Designing a nanobody against a leucine rich repeat variant

The target is a leucine rich repeat variant from Bifidobacterium, with this sequence: MAEGRAPPPEPPLVPTALMATDPETDPSILWTIAREEPRLRRWLVANPAASPALLETVSQLGGPGVRRALEVLLDEGDGNQSSLSSSTAKA

Our starting nanobody, numbered sequentially along its chain like the target, is: QVQLVESGGGLVQAGGSLRLSCTASGRTIDTFIMAWFRQAPGKERDRVSAINWSGIVTWYHDSVKGRFTISRDNAKNTVYLQMNSLKPEDTAVYYCAASEGIGVRYEEDYDYWGQGTQVTVSS

The predicted pose of the binder on its target:
């Protein structure tokens, strides 16, 4: 079925939550997600490689679930898990 | 590189209010998560409140929820702590702190600290 694989989506790369959370995702893709994908912004908060600048932008732009994800970050930055794994490496 | 200066502390009777200010110089605070800590005599320094870069997301220790409000004005390079319904147990030195990172619960997570301002709440 030839057109069943209408291969040319003109739109750019279709980001996913997996890409948003993957520490190896190219930073340019993370920034595209932040600017263009409100539904995925909350997942950037979970990305271990997300820079403070990226998360600042996510916070300013908002989106579904972003406030809750950032609240966990501020509270959970107690880091039972991140404190245990990074108790000496916050600097 | 970044200096934080607190002001607004003082003596107030229980039930009263104070507003602390923390003004930064050297760099703008818009890239920092900001927090207030306090340390009472003989106690560890504890985080009282924190606020994210835009001011939209905040955190409060349970002992101050409903009474204290943190806010920031990035244009004035200043963070505030409005303290209402003060109790004698709020007596402490209050410190403003700034973090360049995203782990922000503990003292070691903060890169810059103010000198502290004394708040004394008389019964």
């Amino acid at each position: 079925m030839a057109e069943g694989r209408a291969p040319p989506p003109e739109p750019p790369l279709v980001p996913t939550a997996l890409m948003a959370t993957d520490p190896e995702t190219d930073p340019s893709i993370l920034w595209t997600i932040a600017r263009e994908e409100p539904r995925l912004r909350r997942w950037l908060v979970a990305n271990p490689a997300a820079s403070p600048a990226l998360l600042e932008t996510v916070s300013q732009l908002g989106g579904p679930g972003v406030r809750r994800a950032l609240e966990v970050l501020l509270d959970e930055g107690d880091g039972n898990q991140s404190s245990l794994s990074s108790s000496t490496a916050k600097a | 590189q970044v200096q934080l200066v607190e002001s607004g502390g003082g003596l107030v009777q229980a039930g009263g209010s104070l507003r602390l200010s923390c003004t930064a110089s050297g760099r703008t605070i818009d890239t920092f998560i900001m927090a207030w800590f306090r340390q009472a005599p003989g106690k560890e320094r504890d985080r009282v409140s924190a606020i994210n870069w835009s001011g939209i997301v905040t955190w409060y220790h349970d002992s101050v929820k409903g009474r204290f409000t943190i806010s920031r004005d990035n244009a004035k390079n200043t963070v505030y702590l409005q303290m209402n319904s003060l109790k004698p147990e709020d007596t402490a030195v209050y410190y403003c702190a700034a973090s360049e990172g995203i782990g922000v619960r503990y003292e070691e997570d903060y890169d810059y600290w103010g000198q502290g301002t004394q708040v004394t709440v008389s019964s």

All the structures and binding outcomes here are computed predictions, and none has been measured.

Round 1. Assuming the binder acquires E108->R in CDR3, its complex with the target is predicted to be about as stable as before. The starting design has no reliable placement on the target, and in the variant the arginine finds no consistent partner. Reversing this charge brings no clear benefit, so we keep the starting sequence.

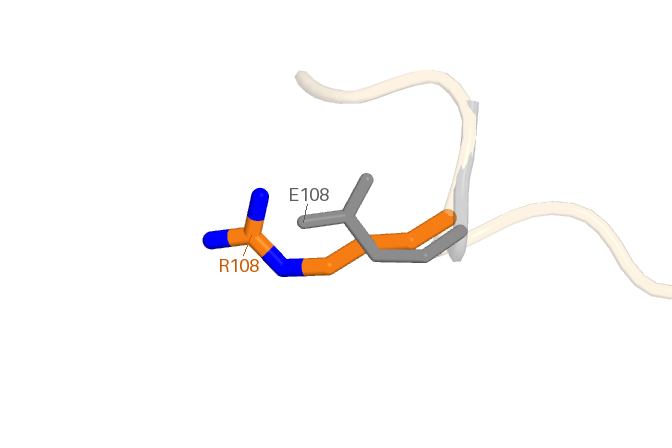
E108->R, with the old binder laid onto the new pose and no target residue near enough to draw; close-ups show the old side chain in gray, the new in orange and target residues in blue. Only one of the repeated predictions is pictured each time, with dashes for its possible hydrogen bonds; the text follows the consensus of the predictions, so the two can differ.

Round 2. Next is D30->K in CDR1, and the predicted call is no real difference. This again trades an acid for a base, but the model cannot settle on a binding position with either residue, so we have no contacts to interpret. The starting design stays.

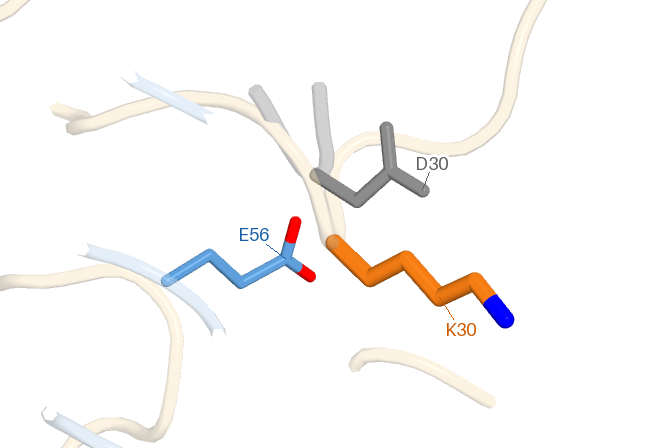
D30->K, shown with target E56.

Round 3. Now we look at S54->H in CDR2, which is predicted to enhance binding. Where there was no dependable pose, we now see H54 hydrogen bonding to the target's E56 and Q60 and packing against both. Histidine reaches farther than serine and offers a flat ring with two polar nitrogens, which plausibly lets it anchor the loop on this polar stretch of helix. This becomes the best design so far.

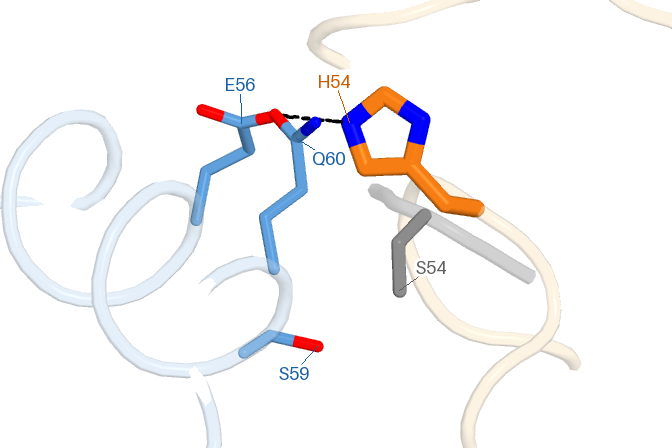
S54->H, shown with target E56, S59 and Q60.

Round 4. The sequence containing G103->S in CDR3 is expected to bind about as tightly as the best design so far. The glycine only grazes the target's loop at G77, D78 and G79, and the serine likewise just brushes G77 and D78. Binder R105 loses a backbone hydrogen bond to G77, at no evident cost. A small side chain seems to fit without adding anything, and we keep glycine.

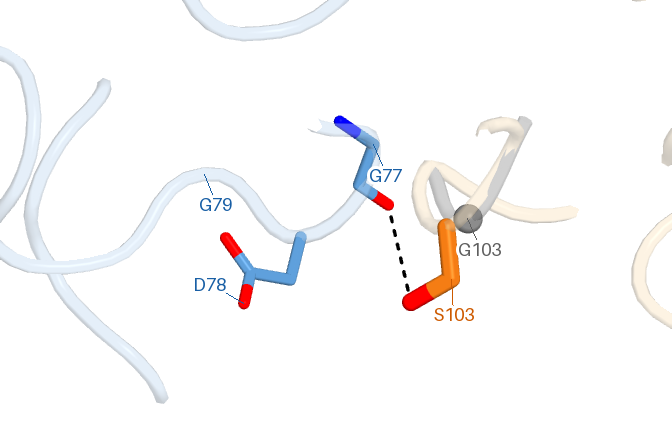
G103->S, shown with target G77, D78 and G79.

Round 5. With R105->L, also in CDR3, predicted engagement with the target fades sharply. The arginine lies against target E76, and its backbone hydrogen bonds to that of G77. With leucine, no convincing pose remains. Leucine could make the same backbone bond, so the likelier explanation is the side chain: a long, positive one suits this acidic loop better than a shorter, greasy one. R105 stays.

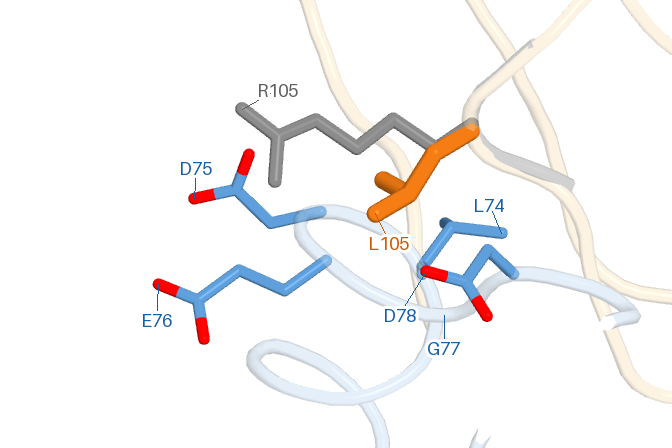
R105->L, with the variant laid onto the earlier design's pose beside target residues L74 through D78.

Round 6. If the binder undergoes V57->W in CDR2, the complex is predicted to form far less readily. The valine nestles against L70, E71 and L74 on a target helix, whereas the tryptophan variant cannot be placed with confidence. Both residues are hydrophobic, so I suspect size: a double ring probably needs more room than this spot offers. We retain valine.

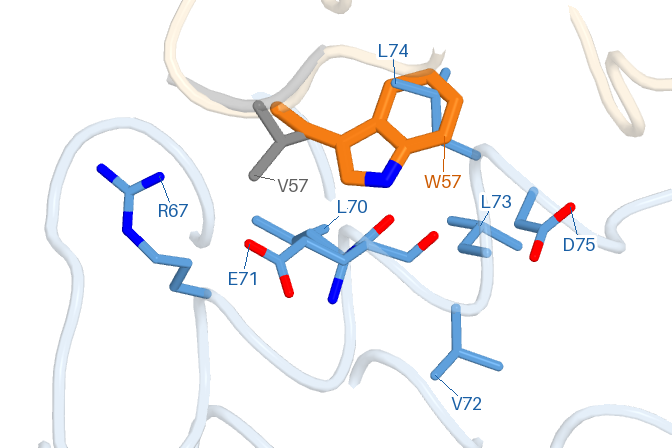
V57->W, with the variant laid onto the earlier design's pose near target R67, L70, E71 and L74.

Round 7. Assuming the binder takes on I102->V in CDR3, the modelled complex is more stable. Isoleucine packs against the target's P52, L55 and L73. Valine, one carbon smaller, keeps P52 and L55 but gives up L73, while binder I56 gains contact with target S59. Perhaps the trimmed side chain lets the binder settle more comfortably on this hydrophobic patch, though the contacts alone hardly explain the gain. V102 joins H54 in the best design so far.

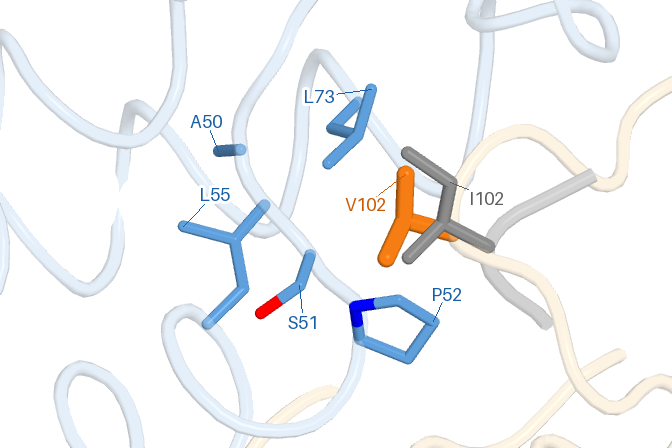
I102->V, shown with target P52, L55 and L73 among its neighbors.

Round 8. For I56->G in CDR2, the predicted call is much worse. The backbone hydrogen bond to target R67 survives, but the side chain's packing against S59 goes, and binder A50 loses touch with target L74. Glycine both removes bulk and frees the backbone, so it may loosen the loop that carries H54 and V57. We keep isoleucine.

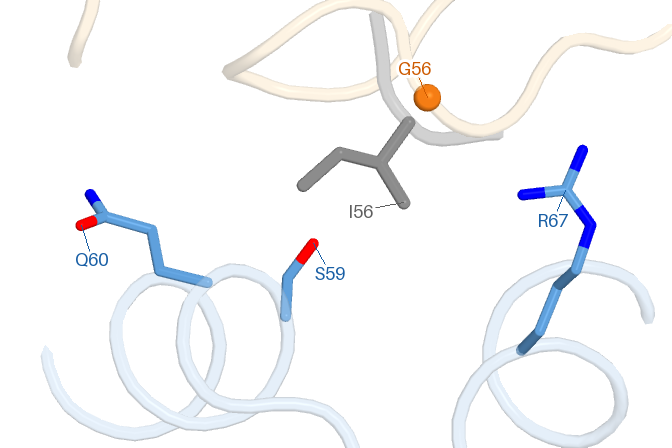
I56->G, shown with target S59, Q60 and R67.

Round 9. We turn to T31->S in CDR1, which does little to predicted binding. Neither residue makes a lasting contact with the target. Notice that binder I56 stops packing against target S59 here too, which suggests that losing this contact is not the whole story of the previous round. The best design so far is unchanged.

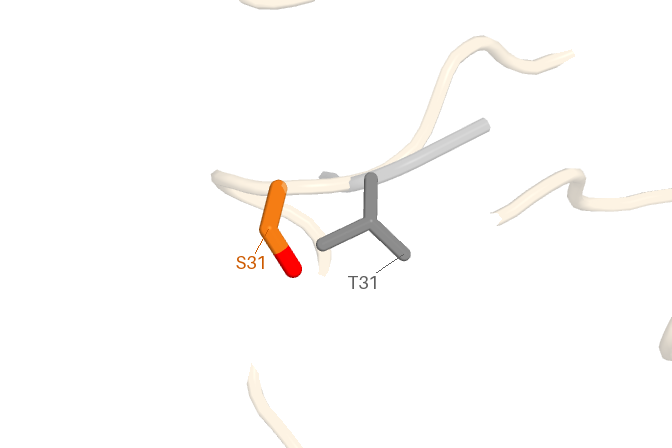
T31->S, with no target residue near enough to draw.

Round 10. The sequence containing Y106->Q in CDR3 binds more loosely in the prediction. The tyrosine rests against target D78, while glutamine finds no stable contact, and binder D109 also stops packing against D78. The broad ring may help hold this part of CDR3 against the target's loop in a way that a flexible amide cannot. Tyrosine stays.

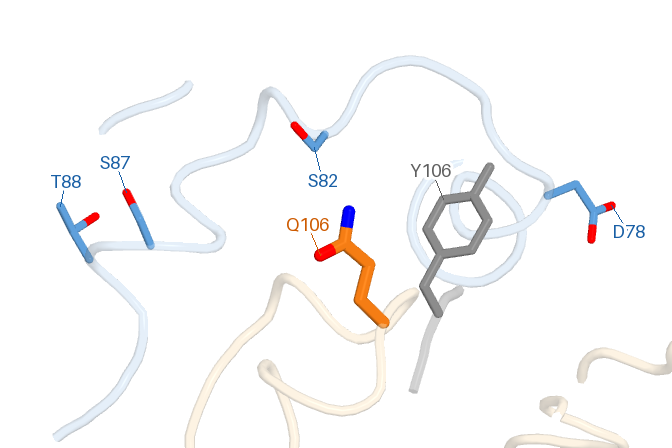
Y106->Q, shown with target D78, S82, S87 and T88.

Round 11. The G103->Y variant's computed engagement with the target drops steeply. Unlike the glycine, which skims the target's loop, tyrosine packs against L73. Binder R47 and W59 pick up target E76, through a salt bridge and packing respectively. But R47 loses its hydrogen bond to the backbone of target D75, and binder A50 and I56 come away from target L74 and S59. These mixed changes do not settle the cause, though a rigid, uncharged ring may sit poorly beside the acidic loop. We stay with glycine.

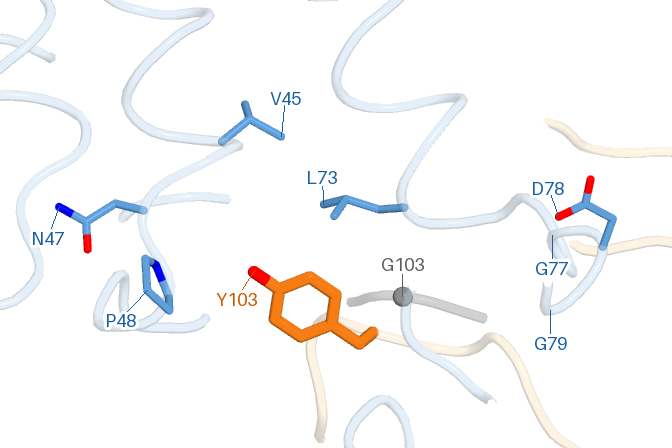
G103->Y, shown with target residues including L73, G77, D78 and G79.

Round 12. If the binder undergoes V104->A in CDR3, the complex is expected to form about as readily. Both residues hydrogen bond to target G77 backbone to backbone, an interaction that needs no particular side chain, which probably explains the tolerance. Binder R47 gains a salt bridge to target D75 without a clear payoff, and valine remains.

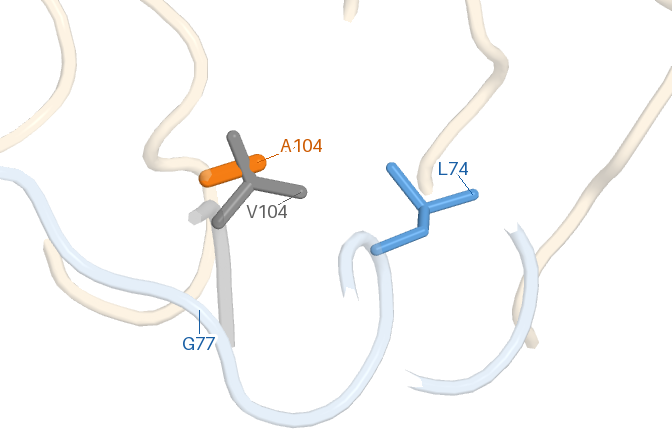
V104->A, shown with target L74 and G77.

Round 13. Assuming the binder reverts through H54->S, the predicted complex is far less stable. Histidine hydrogen bonds to the target's E56 and Q60 and packs against Q60, and with serine the model no longer finds a trustworthy pose. So even with V102 present, the design depends on this residue, presumably because serine is too short to span the two partners. H54 stays.

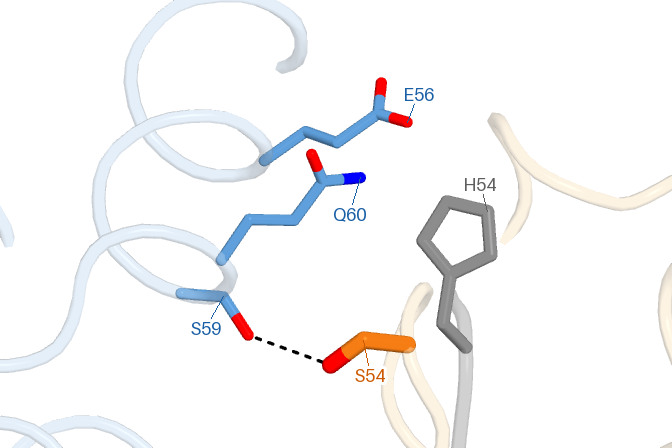
H54->S, shown with target E56, S59 and Q60.

Round 14. For I33->Y in CDR1, the computed call is much worse. Isoleucine makes only glancing contact with target L74, and the tyrosine variant has no well-defined position on the target. A light contact need not mean spare room: the larger ring and its hydroxyl may crowd this leucine surface. We keep I33.

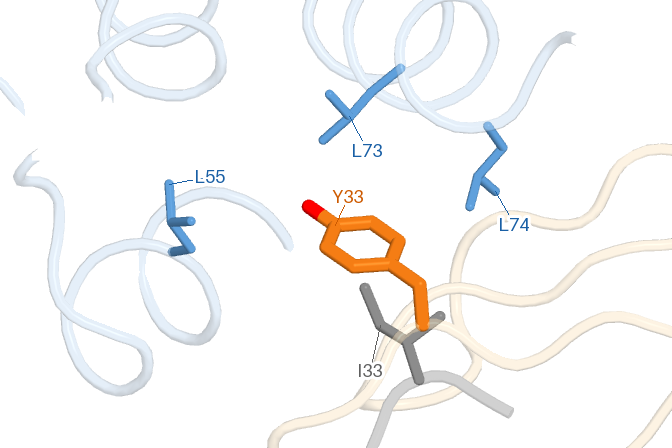
I33->Y, shown with target L55, L73 and L74.

Round 15. Now consider G101->M in CDR3, which greatly reduces predicted binding. The glycine just skims target P52, and with methionine the pose becomes uncertain. Either there is too little space for this side chain, or the loop needs a backbone shape that glycine adopts more easily. The contacts cannot tell us which, and G101 remains.

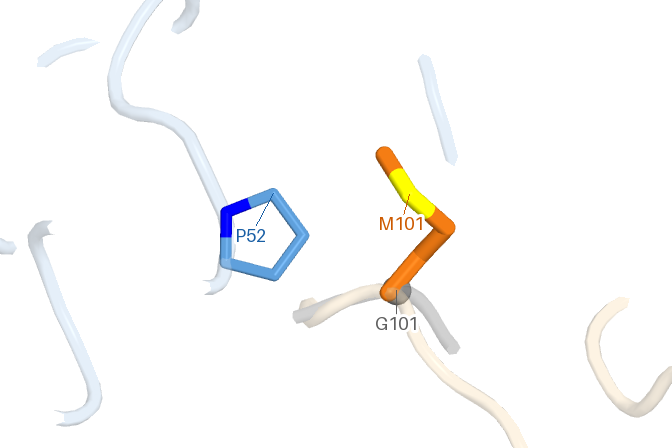
G101->M, with the variant laid onto the earlier design's pose beside target P52.

Round 16. The sequence containing D109->R in CDR3 is predicted to bind more loosely. Aspartate packs against target D78 and hydrogen bonds to the backbone of G79. Arginine replaces these contacts with a salt bridge to D78, while binder R105 loses its backbone bond to G77. An exposed charge pair apparently does not repay the loss of the bonds that align the two loops. We retain aspartate.

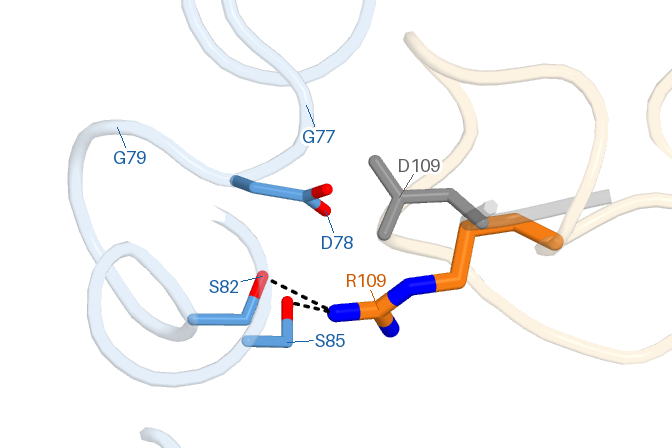
D109->R, shown with target residues including G77, D78 and G79.

Round 17. With G103->R in CDR3, predicted engagement with the target intensifies. Where glycine hardly reaches the target, arginine packs along L73, E76, G77 and D78 and forms a salt bridge with E76. Binder R47 trades its backbone contact on target D75 for a salt bridge, V102 reaches target L73, and V104 gains a backbone bond to target E76. Binder A50 and I56 lose their packing, just as with tyrosine, so those losses cannot alone explain round 11. The likely difference is a flexible chain that follows the surface and ends in a complementary charge. We carry this substitution forward.

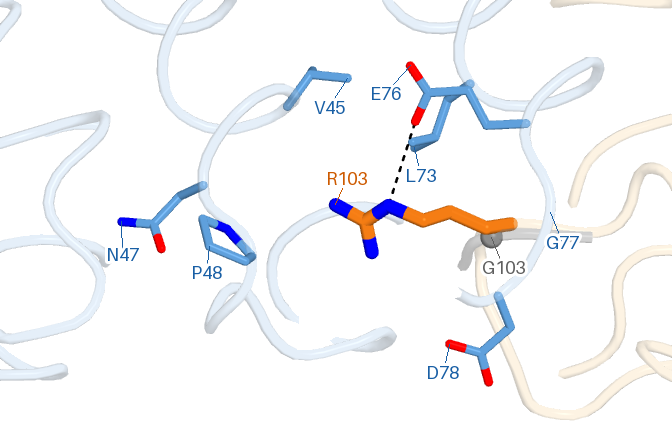
G103->R, shown with target residues including L73, E76, G77 and D78.

The best design overall combines S54->H, I102->V and G103->R: QVQLVESGGGLVQAGGSLRLSCTASGRTIDTFIMAWFRQAPGKERDRVSAINWHGIVTWYHDSVKGRFTISRDNAKNTVYLQMNSLKPEDTAVYYCAASEGVRVRYEEDYDYWGQGTQVTVSS

Its predicted binding is far better than that of the starting nanobody, although the modelled interface is only moderately confident.

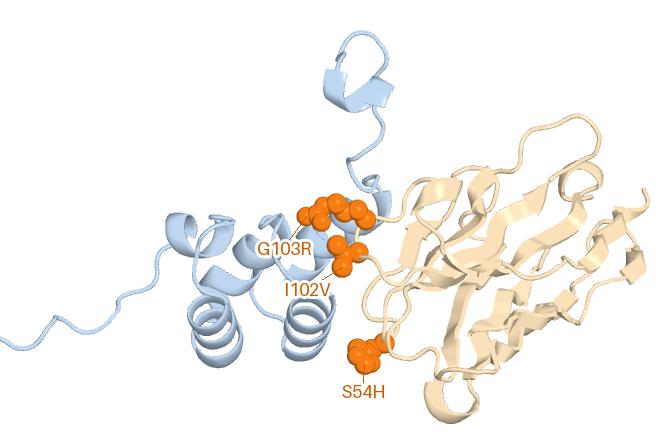
The whole final complex, with the target in pale blue, the binder in pale orange and side chains that differ from the start as orange spheres.

So what does this target want? On its polar helical patch, the predictions favor histidine at binder position 54, bridging target E56 and Q60, with isoleucine rather than glycine nearby at 56. Binder N52 and W53 also contact this helix, though neither is varied here.

On the hydrophobic surface formed by the target's P52, L55, L70, L73 and L74, they favor compact aliphatic side chains: the binder's I33, V57 and V102, with glycine at 101. Larger replacements such as Y33, W57 and M101 are the ones to avoid.

Along the target's acidic stretch from D75 to D78, the predictions favor well-placed arginines. In the final model, binder R103 pairs with E76, while R105 and the untested framework residue R47 pair with D75. The backbones of binder V104 and R105 bond to that of target E76, and binder Y106 and D109 rest against the loop just beyond. Tyrosine at 103, leucine at 105 and glutamine at 106 are all disfavored. And positive charge is no general recipe: it does little at 30 or 108, and at 109 it weakens predicted binding despite making a salt bridge.